# Mutational analysis of a nanobody designed against a folate pathway pyrophosphokinase

The target was 2-amino-4-hydroxy-6-hydroxymethyldihydropteridine pyrophosphokinase, an enzyme of folate biosynthesis, from Alphaproteobacteria. The site was a largely hydrophobic patch of strands bordered by loops and charged residues. All structures and binding effects described here were predicted by computation, and none was measured.

Target sequence: MNRTSILIGIGANLSPDGYATPREGCEAAIASLADLGIDVVAVSPWYETAPVPVSDQPWFNNAVIAATTSMSAADALAALHRVEARFGRIRTVRNAARVLDLDLLDYGGLTYDDDNISIPHPRLHERAFVLLPMRDVAPGYSHPVSGLGIDDLIAALPGDQQIRKAD

Starting nanobody (VHH) sequence: EVQLVESGGGLVQPGGSLRLSCAASGFTFPDYLFSWVRQAPGKGLEWIGRIDKDGSTAYNPSLKSLVTISRDNSKNTLYLQMNSLRAEDTATYYCATARLDKKTRRLSIYWGQGTTVTVSS

Backbone model:
């Protein structure tokens, strides 16, 4: 079976139309991934994170998803963008607040960097809202460039990221 | 060696209930998050829900009122309770857990062989 294991970051601080909370929107987006060839295997606990930079925006809900796909990294990323568009990329004003983000964090443990796609995500090591849920679903993660394990990556985080486990 | 074995599947009438089990061995069961997923004949994989180390759960919204996941760390066993079963719940049910294989730097997903549930009158 030509299936690649992937890690996906999901986050939202606004509710898409038809959902009562940002988390319910995210849960629906996760459920929709199978229709696009992304088979969800695991979903981390949810975390609530303060906006960076500090602002009056609502806190974000974040999780990390482990999944499998037979698609290429580029096609998987395109599928994630389609889900973003479906669940809240649409804005009433150009560049207004996004409702839901999906990030391709890891594709088969490979490094991949071109004009349109960078894997692992280039700022992964700076983001508590990625690393904490990633540790929950993939406790043995090591960064493919630095070789640092997930606990070392978390220990190296800047101290100004406000985050709490929400479940 | 990591091993997951699902059991408890079978034939059940519409409206019935069934409890599936997943026995785990070869690793430190309490340290892991576990998922239930299913695959209907000719369909893709559908995520049912997960249970974290501390017992907290999350579910696929379309199934949330019909399923409950639990774990018994003393028995290294994961459970899926299903109620009000329908014909569309006919599927092979799998338990799964994941970790990154440090050697290959690939996510390793550990699955059982699955247990088949058939909902038919």
């Amino acid at each position: 079976m030509n299936r690649t294991s992937i890690l996906i970051g999901i986050g939202a601080n606004l509710s898409p139309d038809g959902y009562a909370t940002p988390r319910e929107g995210c849960e629906a987006a996760i459920a929709s991934l199978a229709d696009l060839g992304i088979d969800v295997v695991a979903v981390s606990p949810w975390y609530e994170t303060a906006p960076v930079p500090v602002s009056d925006q609502p806190w974000f809900n974040n999780a990390v998803i482990a999944a499998t796909t037979s698609m290429s990294a580029a096609d998987a990323l395109a599928a994630l963008h389609r889900v973003e568009a479906r669940f809240g990329r649409i804005r009433t004003v150009r560049n207004a607040a996004r409702v839901l983000d999906l990030d391709l964090l890891d594709y088969g443990g490979l490094t991949y960097d071109d004009d349109n796609i960078s894997i692992p995500h280039p700022r992964l090591h700076e983001r508590a809202f990625v690393l904490l849920p990633m540790r929950d679903v993939a406790p043995g993660y090591s960064h493919p460039v630095s070789g640092l394990g997930i606990d070392d990556l978390i220990a190296a985080l800047p101290g100004d990221q406000q985050i709490r486990k929400a479940d | 060696e990591v091993q997951l074995v699902e059991s408890g599947g079978g034939l059940v009438q519409p409206g019935g209930s069934l409890r599936l089990s997943c026995a785990a061995s070869g690793f430190t069961f309490p340290d892991y998050l576990f998922s239930w997923v299913r695959q209907a004949p000719g369909k893709g994989l559908e995520w049912i829900g997960r249970i974290d180390k501390d017992g907290s759960t999350a579910y696929n919204p379309s199934l949330k009122s019909l399923v409950t996941i639990s774990r018994d760390n003393s028995k290294n066993t994961l459970y899926l309770q299903m109620n009000s079963l329908r014909a569309e719940d006919t599927a092979t049910y799998y338990c799964a857990t994941a970790r990154l294989d440090k050697k290959t730097r690939r996510l390793s997903i550990y699955w059982g062989q699955g247990t088949t549930v058939t909902v038919s009158s």

Numbering is sequential along each chain and follows no antibody scheme. Residues belong to the nanobody unless assigned to the target.

In the starting model, framework Trp47 and Trp111 covered target Val40, Val41 and Val43. CDR2 paired with target Lys165, while CDR3 reached target Leu7 and the loop around target Gly140. Each variant was made from and compared with the baseline, the best design up to that point.

## Arg50 to Leu, Lys53 to Tyr, Asp54 to Tyr and Ser56 to Arg

Predicted affinity decreased sharply with these CDR2 mutations. Arg50 had hydrogen-bonded to the backbone of target Val43 and Ser44, and Asp54 had formed a salt bridge with target Lys165. Their replacements could not reproduce those interactions, a plausible cause, although the variant could not be placed reliably on the target.

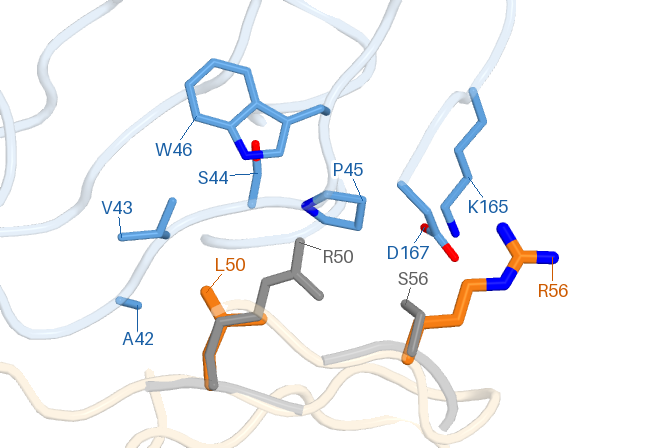
Arg50 to Leu and Ser56 to Arg near target Val43, Ser44 and Asp167, with old side chains gray, new ones orange and target residues blue. Each close-up shows one of several predicted models, with close polar atoms joined by dashes; only those that persist from model to model count as bonds in the text.

## Ala58 to Asp, Ala98 to Met, Leu100 to Asn and Ile109 to Tyr

This combination was predicted to be helpful and became the baseline. In CDR2, where Ala58 had made no steady contact, Asp58 formed a salt bridge with target Arg23 and a hydrogen bond to target Trp46, despite the like charge of target Glu27 nearby.

In CDR3, the longer Met98 lay against target Val137, Ala138 and Pro139, a stretch that alanine had only grazed. Tyr109 kept the contact with target Val41 and added target Ala66, whereas Asn100 gave up leucine's packing against target Gly140 and Tyr141. This variant alone could not apportion the gain.

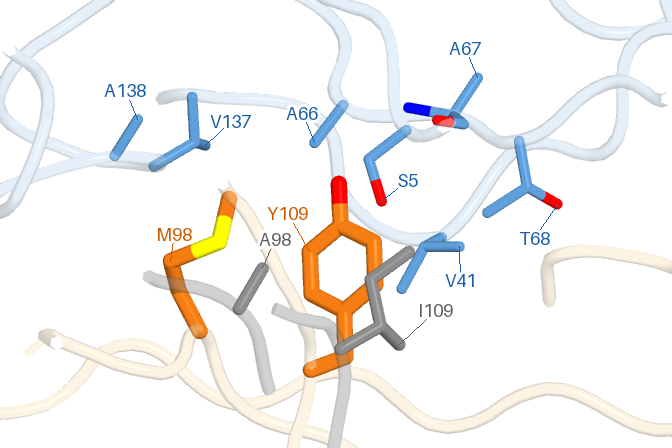
Ile109 to Tyr and Ala98 to Met with target Val41, Ala66, Val137 and Ala138.

## Arg50 to Leu, Asp52 to Trp, Asp58 to Tyr and Arg105 to Thr

Together, these mutations were predicted to be very harmful. In the baseline, Arg50, Asp52 and Asp58 formed salt bridges with target Asp167, Lys165 and Arg23, respectively, and Arg105 of CDR3 touched target Ser142. No dependable binding mode emerged, perhaps because CDR2 had lost so much complementary charge.

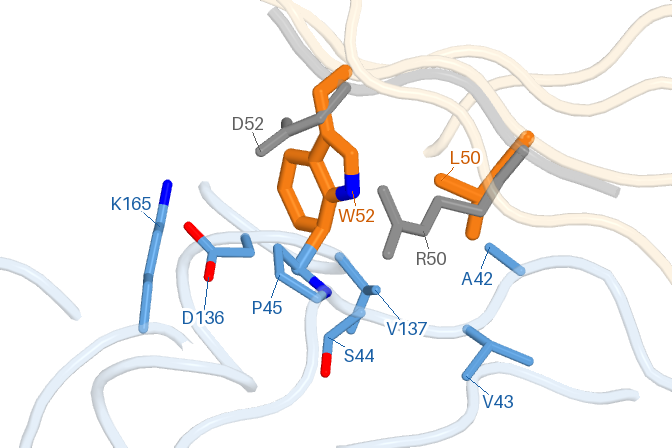
Arg50 to Leu and Asp52 to Trp with target Val43, Pro45 and Lys165.

## Asn100 to Leu

Restoring leucine at position 100 greatly decreased predicted affinity and left the nanobody's placement uncertain. Asn100 had only brushed target Pro139 and Gly140, and leucine had packed against this loop in the starting design, so the contacts did not explain the loss.

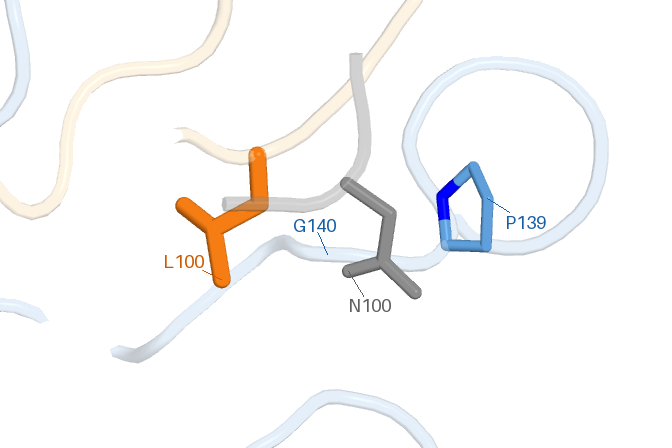
Asn100 to Leu beside target Pro139 and Gly140.

## Arg50 to Leu, Asp52 to Glu, Leu107 to Val and Ser108 to Asp

A large decrease in predicted affinity followed these mutations, and no reliable complex was obtained. Besides removing the polar contacts of Arg50, they lengthened the acid facing target Lys165, shortened the CDR3 side chain resting on target Leu7 and introduced a charge where Ser108 had neared target Ser5. Any of these could have contributed.

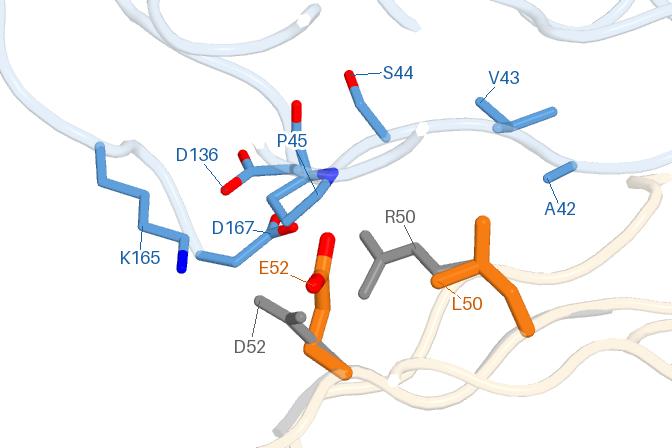
Arg50 to Leu and Asp52 to Glu with target Pro45, Lys165 and Asp167.

## Arg50 to Gln

Glutamine at position 50 was by itself predicted to be very harmful. Arginine had packed against target Val43 and Pro45, hydrogen-bonded to the former's backbone and paired with target Asp167. Glutamine can also donate hydrogen bonds, yet gave no well-defined pose, suggesting that arginine's reach or positive charge mattered.

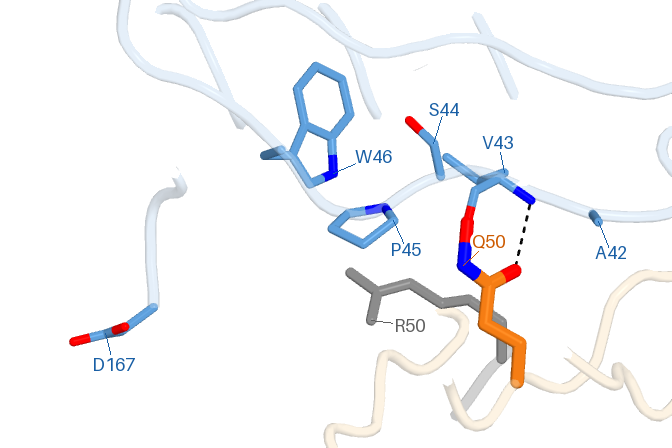
Arg50 to Gln beside target Val43, Pro45 and Asp167.

## Ser35 to Met, Asp58 to Arg, Arg106 to Ala and Tyr109 to Trp

Predicted affinity fell steeply for this variant, whose docking was unresolved. Ser35 in CDR1 had hydrogen-bonded to the backbone of target Val41, which a methionine side chain could not replicate. Arg58 might also have repelled target Arg23, and Trp109 might have crowded target Val41 and Ala66. Arg106 had made little contact.

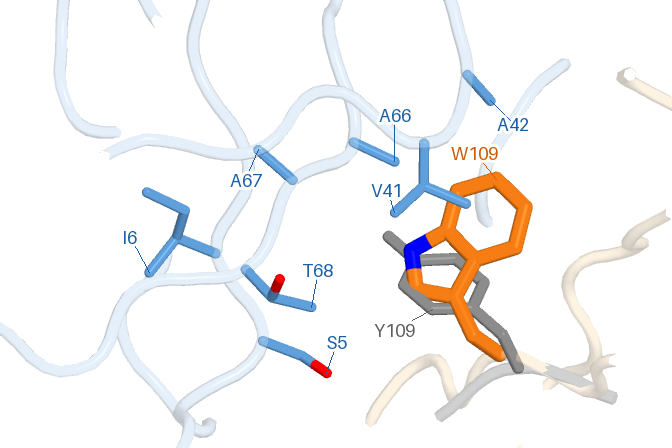
Tyr109 to Trp among target Ser5, Val41 and Ala66.

## Met98 to Ala

Returning Met98 to alanine was predicted to be strongly harmful, and no trustworthy pose remained. A methyl group probably could not fill the space that methionine had occupied against target Val137, Ala138 and Pro139. This reversion supported a role for Met98 in the earlier combined gain.

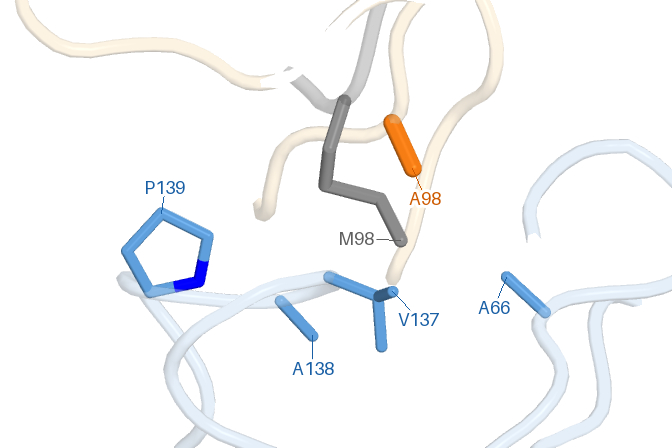
Met98 to Ala beside target Ala66, Val137, Ala138 and Pro139.

## Leu33 to Val, Ser35 to Gly, Asp52 to Thr and Asp58 to Phe

These CDR1 and CDR2 mutations greatly decreased predicted affinity. Leu33 had touched the target only lightly, but the other changes removed the groups that bonded to target Val41, Lys165, Arg23 and Trp46. Loss of these polar anchors was a likely explanation, though the new model was too uncertain to confirm it.

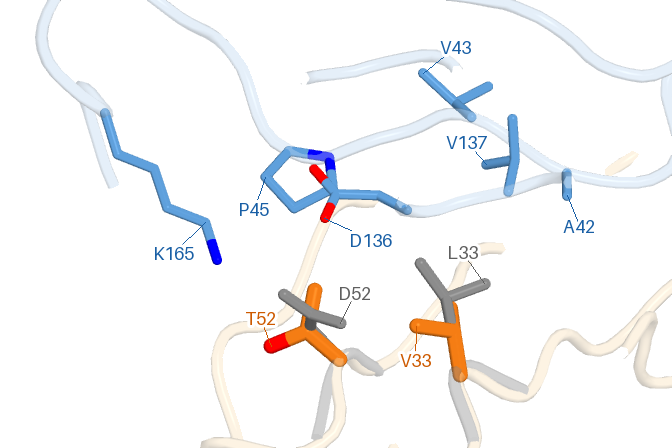
Leu33 to Val and Asp52 to Thr with target Pro45, Asp136 and Lys165.

## Asn100 to Thr

Threonine at position 100 increased predicted affinity and was carried forward. Where asparagine had only skimmed the loop, Thr100 packed against target Gly140 and hydrogen-bonded to its backbone. Glycine leaves the main chain accessible, which may have suited a short hydroxyl-bearing side chain. The gain came even though Met98 lost its packing against target Pro139.

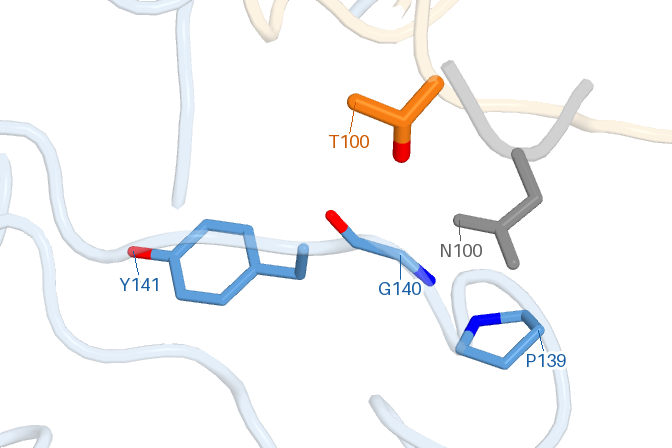
Asn100 to Thr beside target Pro139, Gly140 and Tyr141.

## Ser108 to Phe

Phenylalanine at CDR3 position 108 was predicted to be very harmful, yielding no credible bound arrangement. Serine had made only marginal contact with target Ser5, so lost contacts did not account for the result. The ring may have been too bulky for this part of the loop.

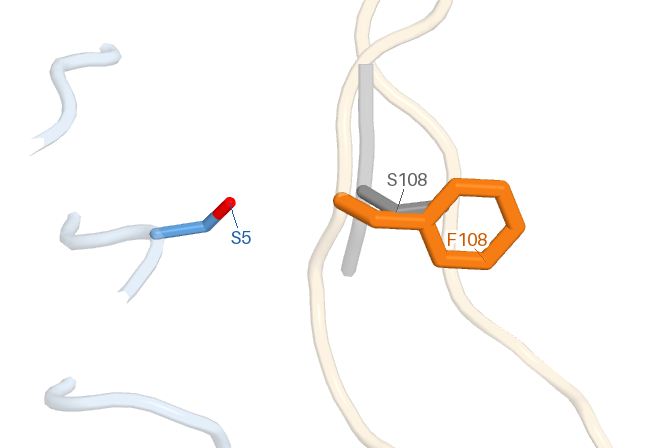
Ser108 to Phe beside target Ser5.

## Leu33 to Val, Arg50 to Gln, Leu107 to Phe and Tyr109 to His

With these mutations, predicted affinity decreased sharply. Phe107 gained packing and a backbone hydrogen bond with target Gly108, and Val33 touched target Pro139 instead of target Val137. His109 bonded to target Ser5 but lacked tyrosine's hydrogen bonds to the backbone of target Ala66 and Ala67.

Gln50 kept the hydrogen bond to target Val43 but no longer packed against that residue or target Pro45, and Asp52 and Asp58 lost their salt bridges. The losses in CDR2 may have outweighed the new contacts in CDR3.

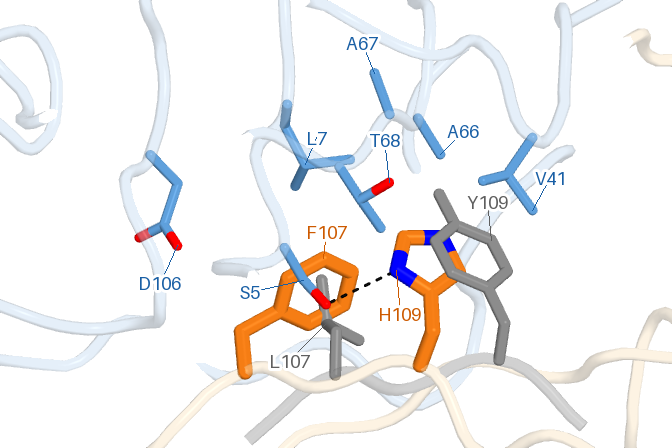
Tyr109 to His and Leu107 to Phe with target Ser5, Leu7, Val41 and Ala67.

## Leu33 to Ile, Met98 to Phe, Thr100 to His and Arg106 to Asn

This set was predicted to be highly harmful, and its contacts could not be assigned with confidence. In the baseline, Met98 sat against target Leu7, Ala66 and Ala138, where a rigid ring may have fitted poorly. Hydrogen bonds from Thr100 and Arg106 to the backbone of target Gly140 and Gly108, respectively, were also at risk.

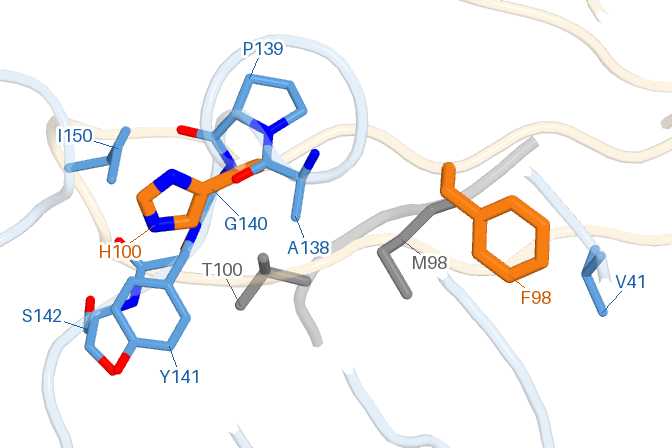
Met98 to Phe and Thr100 to His with target Ala138, Pro139 and Gly140.

## Arg50 to Leu, Asp52 to Leu, Met98 to Leu and Tyr109 to Asp

Predicted affinity dropped far below the baseline for this combination, which had no convincing pose. The leucines removed the charges of Arg50 and Asp52 and reshaped position 98. Aspartate replaced a ring that had packed against target Val41, Ala66 and Ala67, a nonpolar setting where burying a charge would probably be costly.

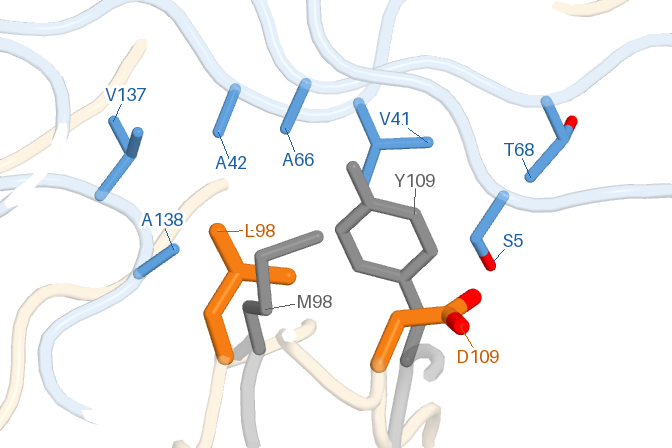
Tyr109 to Asp and Met98 to Leu with target Val41, Ala66 and Ala138.

## Tyr109 to Ile

Reverting Tyr109 to isoleucine was predicted to be helpful, and this variant became the baseline. Ile109 lost tyrosine's hydrogen bonds to target Ala66 and Ala67 but still packed against target Val41 and Ala67, and its backbone bonded to target Ser5. Arg106 also gained packing against target Gly108. The smaller hydrophobic side chain may have let CDR3 settle more favorably, despite touching less of the target itself.

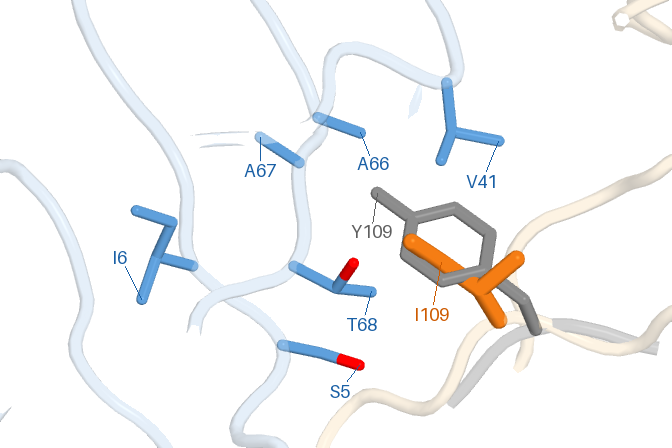
Tyr109 to Ile among target Ser5, Val41, Ala66 and Ala67.

## Leu33 to Phe

Predicted affinity decreased when Leu33 became phenylalanine. This CDR1 position exchanged its contact with target Asp136 for packing against target Ala42 and Val137. Meanwhile, Tyr32 lost its packing against target Pro139 and Asp52 its salt bridge with target Lys165, suggesting that the ring was accommodated at its neighbors' expense.

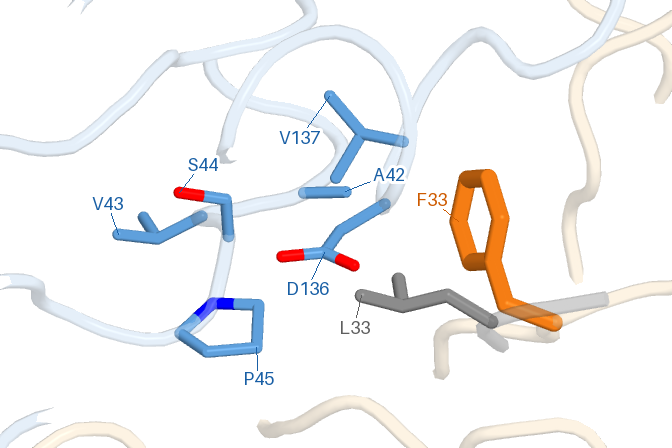
Leu33 to Phe beside target Ala42, Asp136 and Val137.

## Asp52 to Met

Replacing Asp52 with methionine was predicted to be very harmful. Met52 packed against target Pro45 and Asp136 and removed the like-charge pairing with the latter, but forfeited the salt bridge to target Lys165. Tyr32, Leu33 and Val37 also lost packing. The salt bridge and these contacts appeared to matter more than the relieved repulsion and the new hydrogen bonds from Trp47 and Arg50 to the target backbone.

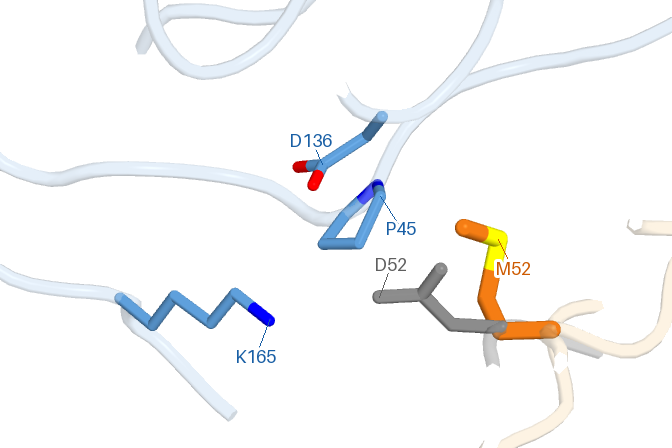
Asp52 to Met beside target Pro45, Asp136 and Lys165.

## Ala58 to Asp, Ala98 to Met and Leu100 to Thr

The best design overall differed from the start by these three mutations, and its predicted affinity was far higher. Its interface was modelled with confidence.

Final sequence: EVQLVESGGGLVQPGGSLRLSCAASGFTFPDYLFSWVRQAPGKGLEWIGRIDKDGSTDYNPSLKSLVTISRDNSKNTLYLQMNSLRAEDTATYYCATMRTDKKTRRLSIYWGQGTTVTVSS

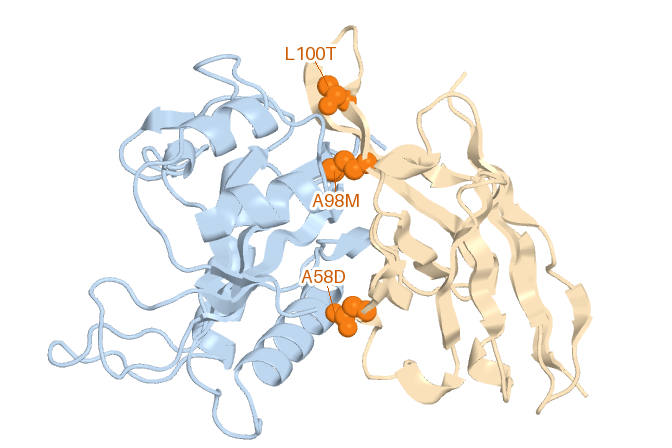
The final complex, with the target pale blue, the nanobody pale orange and the side chains of Asp58, Met98 and Thr100 as orange spheres.

The predictions favored hydrophobic coverage of the target's strands: Val37, Trp47, Ile109 and Trp111 around target Val41, and Met98 and Leu107 against target Leu7. Single mutations supported long, flexible methionine over alanine at position 98, isoleucine over tyrosine at 109 and leucine over phenylalanine at 33.

Around that core, they favored arginine at position 50 along target Val43 and Pro45, aspartate at 52 facing target Lys165, and threonine at 100 bonding to the backbone of target Gly140. Ser35, Asp54 and Asp58 supplied further polar contacts with target Val41, Lys165 and Arg23, respectively, although none was tested alone. The predictions argued against trading the CDR2 charges for neutral side chains and against placing a bulky ring at position 33 or 108.